Q: How does a nanobody grip a largely helical surface where greasy side chains lie among charged ones, which are costly to take out of water? The target is glutamate-rich protein grpB from Bacillaceae, possibly just one domain of it.

Target: MHIYIYNSDEWRNNILFRDFLISHEWARKEYRELKERLAITYAFDRVSYTKAKAPFIRKILELARIQ

Starting nanobody: QVQLQESGGGLVQAGGSLRLSCAASGSLSNTNAVGWYRQAPGKQRELVAHSVGGSNTGYADSVKGRFTISRDNAKNTVYLQMNSLKPEDTAVYYCNAVEFRGVSSFEEYWGQGTQVTVSS

Modelled complex:
Amino acid sequence: MHIYIYNSDEWRNNILFRDFLISHEWARKEYRELKERLAITYAFDRVSYTKAKAPFIRKILELARIQ
Amino acid sequence: QVQLQESGGGLVQAGGSLRLSCAASGSLSNTNAVGWYRQAPGKQRELVAHSVGGSNTGYADSVKGRFTISRDNAKNTVYLQMNSLKPEDTAVYYCNAVEFRGVSSFEEYWGQGTQVTVSS
């Protein structure tokens, strides 16, 4: 049997990111627009799409960690 | 494009206060976050205070209750009031502004830094 263990930092980061977006309408708008642009640019390249979102996500997490 | 310039650093005894200023050459109205980072010798740069979305402030646990970030839109300036300073606060302090409306995921602007040294 294979047991999948989530990294505790990854789980916390997912919650922090979600909660930040819930609390900040401007961040939701900017993330949606970023995703729309990247979906056009990387329509059949899911790896590049995910990689291109990472700087935004990391910056939001940096802001969210001090509240 | 925004250019940032810090001032107000210096040498101060433990328990003292300093007020850092960050003057912006361009409008901060399009920035989604402004903040202060610090970097001590041999350490990674850390976010110590920010103002997000024009009204929400946040502080690192190590500075809560002692540091206050504020903004004067008329002067296009961000401040960090630092009270009850400790030797552990010794670092280069950097002003930072973030704009999420660029062609990339965000634009980030940094000042050149100002040294704060707290003696025991």

A: It has to cover the nonpolar parts while leaving the charges paired or wet. Every effect on binding here is estimated from modeled structures, with no experimental test. Numbering is sequential along each chain, not by an antibody scheme. Replacements are always in the binder, and the parent is the best design so far.

Q: Does V52L/S55G/G102R render the starting binder less effective?

A: No, it is predicted to be more effective, and becomes the parent. The start has no reliable placement. Now L52 in CDR2 rests against target F20, W26 and L63, R102 in CDR3 makes a backbone hydrogen bond with target R37, and G55 has no lasting contact. The credit cannot be divided.

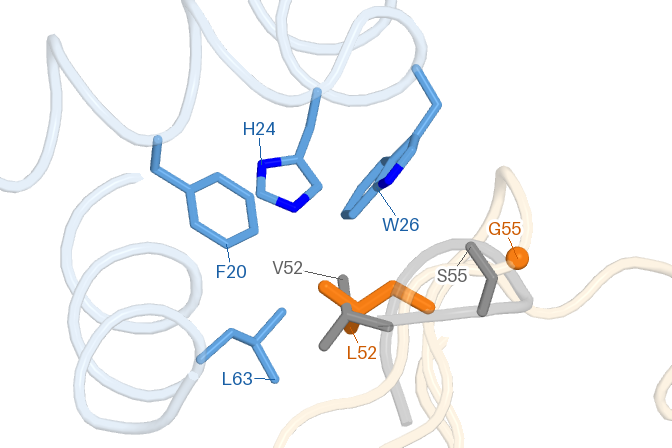
V52L/S55G near target F20, H24, W26 and L63, with old side chains gray, new ones orange and target residues blue. Dashes in these pictures mark polar contacts in a single prediction; a bond that most other predictions lack is treated as absent in the text.

Q: Does L52V/F106V leave affinity intact?

A: Yes, predicted affinity is about the same, and the parent stays. The smaller side chains reach less far: position 52 loses target F20, and 106 in CDR3 keeps target P55 but loses K59. New contacts with target E30, E62 and L63 may compensate.

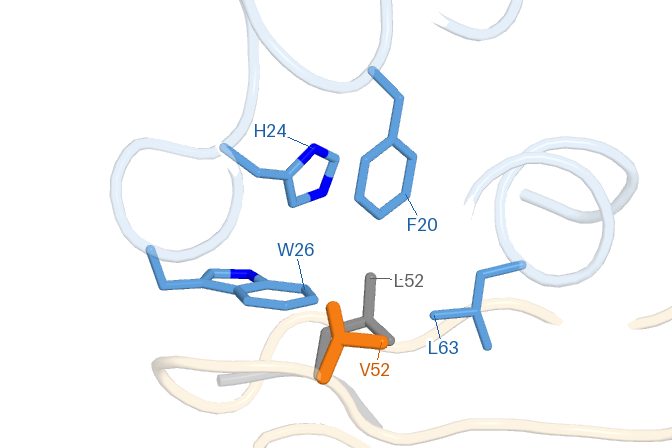
L52V near target F20, H24, W26 and L63.

Q: What is G53W/G54N likely to do to binding?

A: Likely diminish it, as the model no longer settles on a placement. Both CDR2 glycines lie by target W26, with G53 making a backbone hydrogen bond. Replacing both may distort that turn.

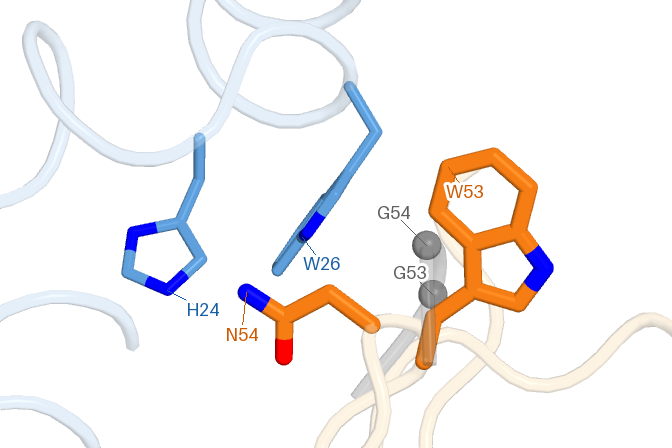
G53W/G54N near target H24 and W26.

Q: If G53A/F100H/S105V were the only difference from the parent, would binding remain the same?

A: No, it is predicted to decrease, and the docking becomes uncertain. The parent's F100 in CDR3 nestles among target W26, E30, F56 and K59. Polar histidine may suit that spot poorly, though either other replacement could contribute.

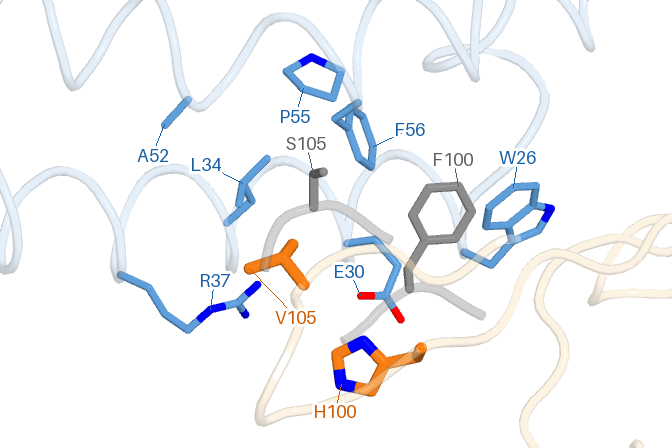
F100H/S105V laid onto the parent's pose, near target W26, E30, L34 and F56.

Q: Is L52Y/N56S/F100L a tighter or a looser binder than the parent?

A: Far looser in the prediction, with no dependable pose. Tyrosine brings bulk and a hydroxyl to L52's greasy patch, position 100 loses its ring, and N56's hydrogen bond to target H24 is put at risk. Their effects cannot be separated.

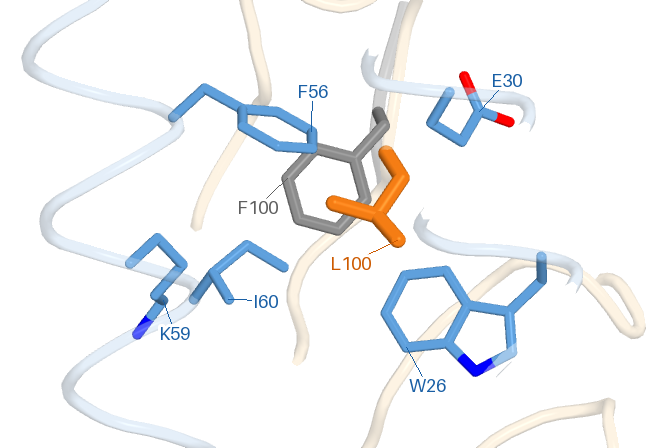
F100L laid onto the parent's pose, near target W26, F56, K59 and I60.

Q: Is F100Q/F106A/E108Y likely to gain or lose affinity?

A: Likely to lose it, and no convincing complex forms. Two rings that cover the target are gone. So is the salt bridge from binder E108 to target K59, and relieving E108's closeness to the like-charged target E62 apparently does not make up the loss.

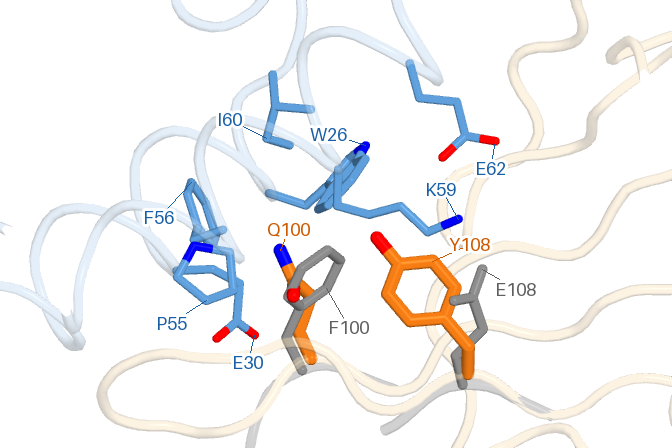
F100Q/E108Y laid onto the parent's pose, near target W26, F56, K59 and E62.

Q: Does G58Q/F100V/F106L make the binder less effective?

A: No, it is predicted to be about equally effective, and the parent stays. However, it docks differently: V100 meets target F17, R18 and L21, L106 meets target R28, and Q58 hydrogen-bonds to target S23. The tie therefore does not show that valine can do F100's job.

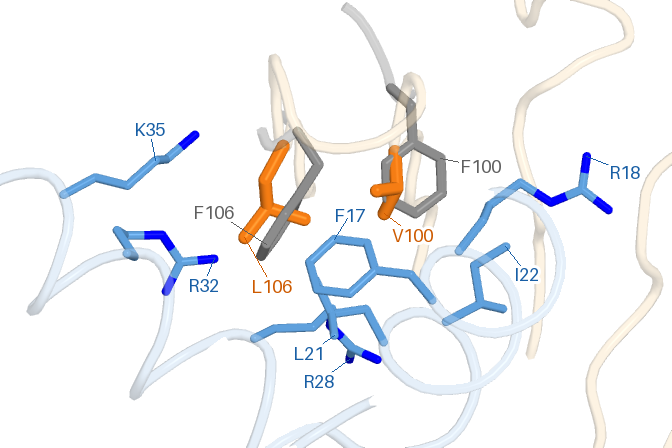
F100V/F106L near target F17, R18, L21 and R28, with the old binder laid onto the new pose.

Q: Does G54V/S105L leave affinity intact?

A: No, predicted affinity drops and the placement is unclear. In the parent, G54 only grazes target W26, and S105 skims target L34, P55 and F56. Larger side chains may crowd these margins.

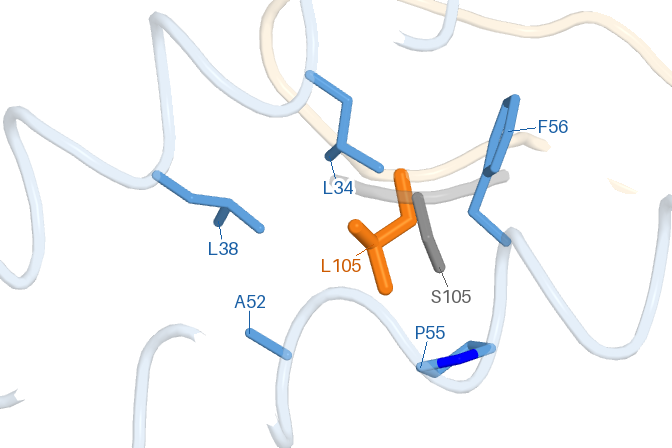
S105L near target L34, A52, P55 and F56.

Q: What is G53S/F106V likely to do to binding?

A: Likely diminish it, leaving the pose unresolved. F106V has already appeared in a mutant that holds level, so suspicion falls on serine, which may disturb the backbone bond to target W26.

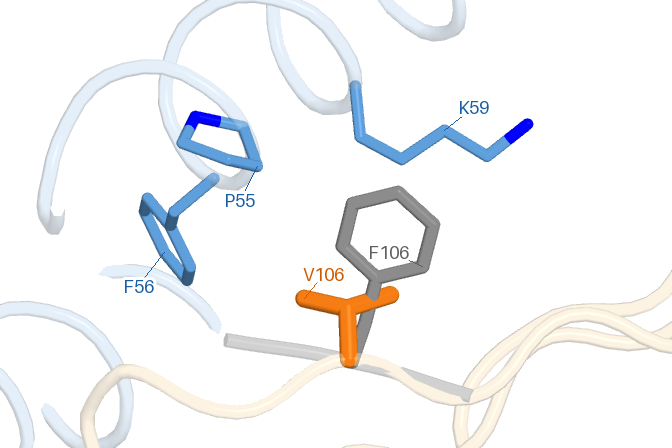
F106V laid onto the parent's pose, near target P55, F56 and K59.

Q: With F106V/E107K as the only difference, would binding remain the same?

A: Yes, roughly, in the prediction, so the parent stays. V106 lies against target P55 and F56 instead of P55 and K59, while binder E108 leans on K59. Position 107 makes no lasting contact with either charge, which may be why the reversal is tolerated.

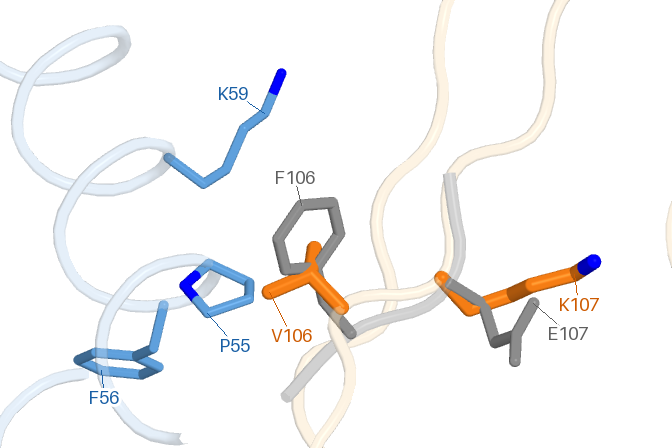
F106V/E107K near target P55, F56 and K59.

Q: Is G53K/F106V tighter or looser than the parent?

A: Tighter, as modeled, and it becomes the parent. K53 keeps the backbone bond to target W26 and also lies against it, while L52 gives up that contact. V106 touches target P55, F56 and K59, S105 reaches target L34, and E108 is no longer close to target E62. This mutant differs from G53S/F106V only at 53, so lysine is favored over serine, perhaps because its long hydrocarbon stem can cover the tryptophan.

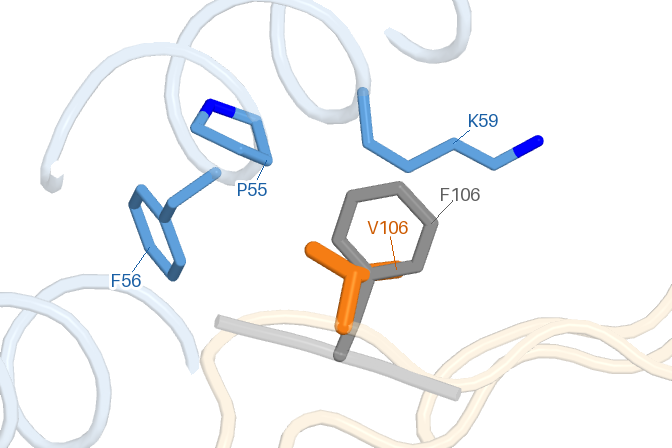
F106V near target P55, F56 and K59.

Q: Is R101S/E107T likely to gain or lose affinity?

A: Likely to gain, and both replacements carry forward. Position 101 keeps its backbone hydrogen bond with target R37, 107 still has no stable partner, and framework L47 picks up target E62. These contacts do little to explain the gain.

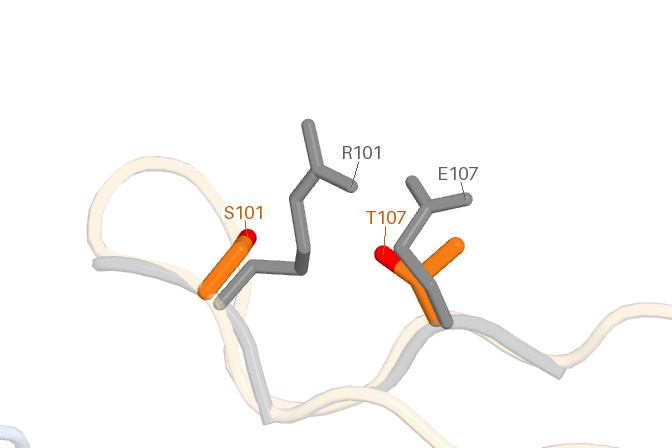
R101S/E107T, with no target residue close enough to be drawn.

Q: Does N56S/S104T/S105A render the binder less effective?

A: No, it is predicted to be about as effective, and the parent stands. S56 loses the hydrogen bond to target H24, T104 still just brushes target R37, and A105 keeps target L34. Neither that bond nor the hydroxyl at 105 seems essential.

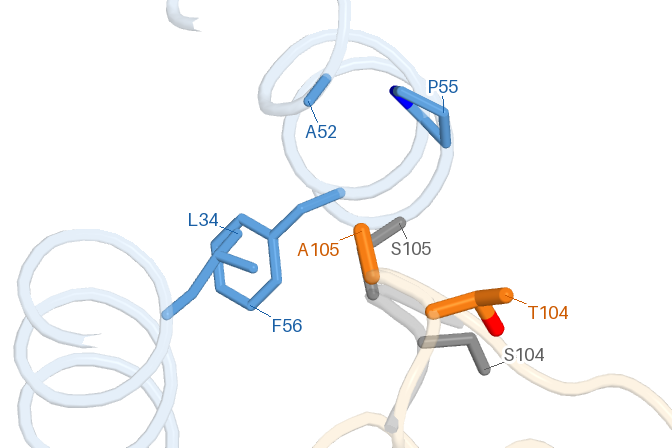
S104T/S105A near target L34, A52, P55 and F56.

Q: Does F100N/R102E leave affinity intact?

A: No, predicted affinity drops sharply, with no trustworthy pose. Small, polar asparagine replaces a ring that now also reaches target I60. Position 102, which has a backbone bond with target R37, turns negative near target E33. Either could hurt.

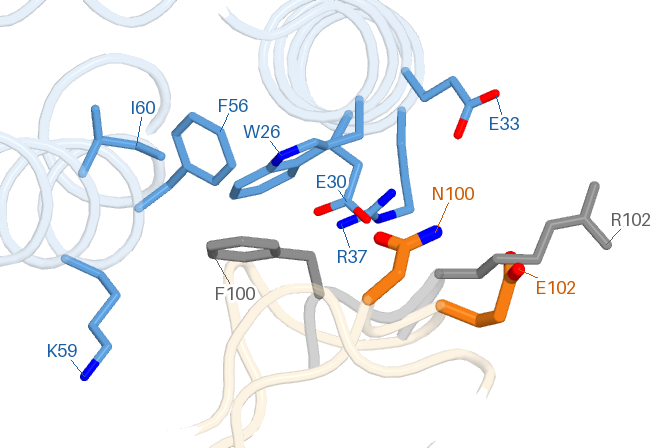
F100N/R102E near target W26, E33, R37, F56 and I60.

Q: What is S101H/E108M likely to do to binding?

A: Likely diminish it greatly, and the docking is indeterminate. Methionine cannot keep E108's salt bridge to target K59, and histidine may disturb the backbone bond from 101 to target R37.

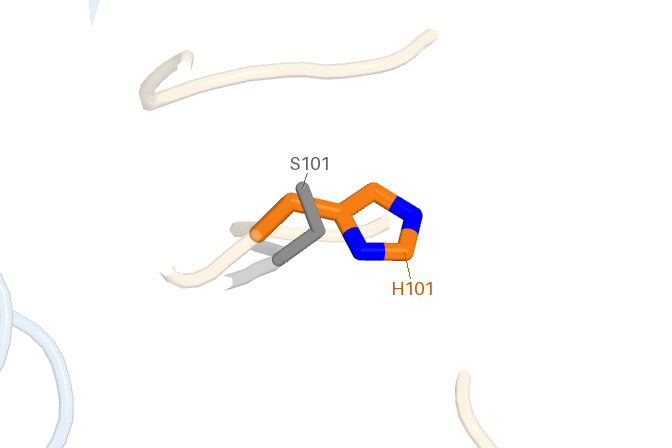
S101H, with no target residue close enough to be drawn.

Q: If only S101D/R102Y/V106Y changed, would binding remain the same?

A: No, it is expected to decrease. Y102 spreads over target E33, L34 and R37, but both backbone bonds to R37 vanish. D101 sits beside target E30, a possible repulsion, Y106 loses target F56, and S105 loses target L34.

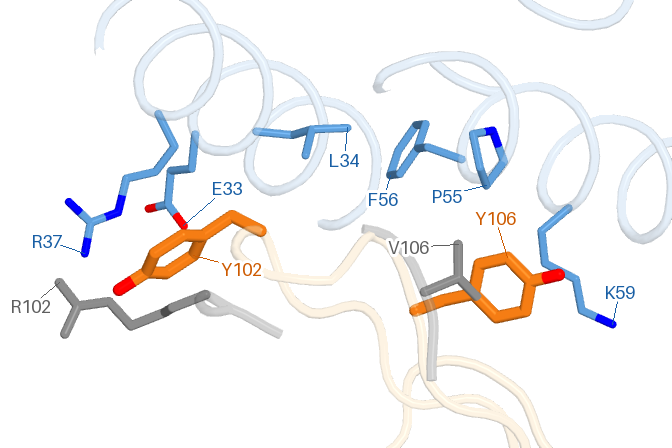
R102Y/V106Y near target E33, L34, R37, P55 and K59.

Q: Is L52F/F100G/S104N tighter or looser than the parent?

A: Far looser by prediction, with no settled placement. Glycine removes the whole F100 side chain, a plausible main cause. Phenylalanine may also crowd L52's place among target F20, H24 and L63, whereas 104 has little contact to lose.

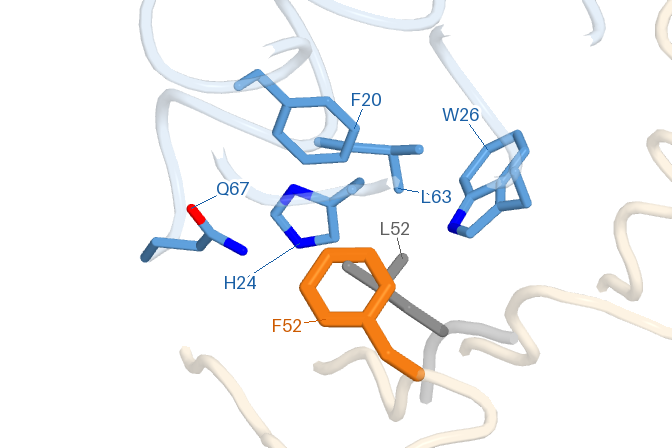
L52F near target F20, H24, W26 and L63.

Q: Is N56S/E99K/V103F likely to gain or lose affinity?

A: Likely to gain, and it becomes the parent. F103 lies against target R37, where valine makes no lasting contact, and aromatic rings suit arginine's flat, charged end. This time S56 keeps the hydrogen bond to target H24, while 99 remains without a partner. The backbone bonds from 101 and 102 to R37 go, but R102 reaches target E33, and L47 and F100 reach target L63. No replacement is tested alone.

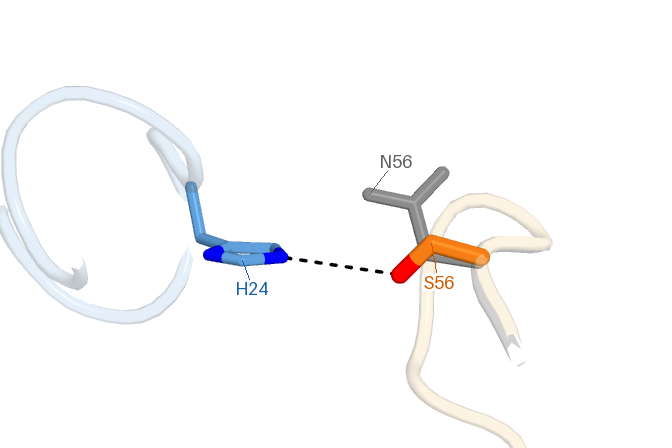
N56S near target H24.

Q: Does V98K/F100L/F103W make the binder less effective?

A: Yes, far less in the prediction, and it docks elsewhere. K98 and L100 end up on target I40, L100 also meets target R37, and W103 only grazes target E33. Lysine may be repelled by target K59, which V98 touches, and the F100 ring is missing again.

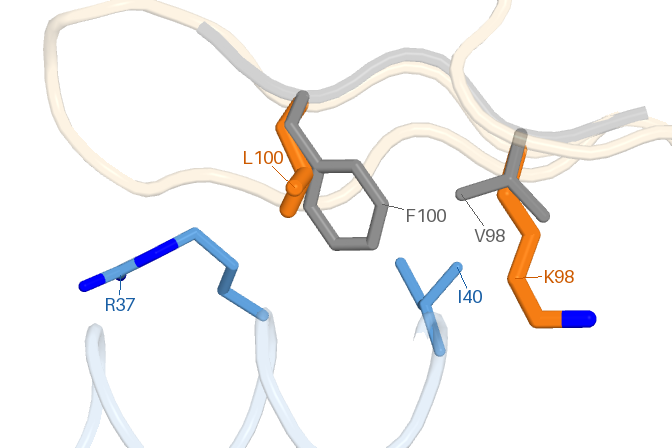
V98K/F100L near target R37 and I40, with the old binder laid onto the new pose.

Q: Which design is best overall?

A: The one carrying V52L/G53K/S55G/N56S/E99K/R101S/G102R/V103F/F106V/E107T. It is predicted to bind far better than the start, with a confidently modeled interface.

Final nanobody: QVQLQESGGGLVQAGGSLRLSCAASGSLSNTNAVGWYRQAPGKQRELVAHSLKGGSTGYADSVKGRFTISRDNAKNTVYLQMNSLKPEDTAVYYCNAVKFSRFSSVTEYWGQGTQVTVSS

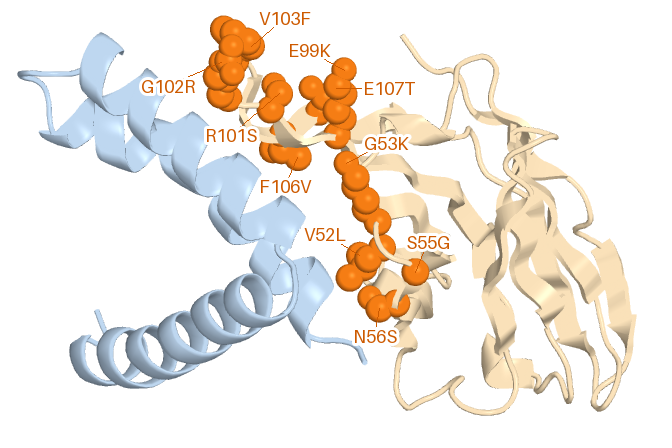
The final complex, with target pale blue, binder pale orange and side chains that differ from the start as orange spheres.

Q: What does this target want from a binder?

A: The predictions favor a nonpolar center, with binder F100 among target W26, F56, I60 and L63, and L47, H50 and L52 around target L63. They favor an aliphatic side chain at 52, lysine at 53 against target W26, compact valine at 106 on target P55, and phenylalanine at 103 on target R37. Around these, binder E108 pairs with target K59 and R102 with target E33, while binder Y37 hydrogen-bonds to target K59 and E62, and S56 to target H24.

They argue against replacing F100, since every such mutant loses or changes the pose, although other replacements always accompany it. With the same caveat, they disfavor removing the charge at 108, rings at 52, and added bulk at 54 or 105.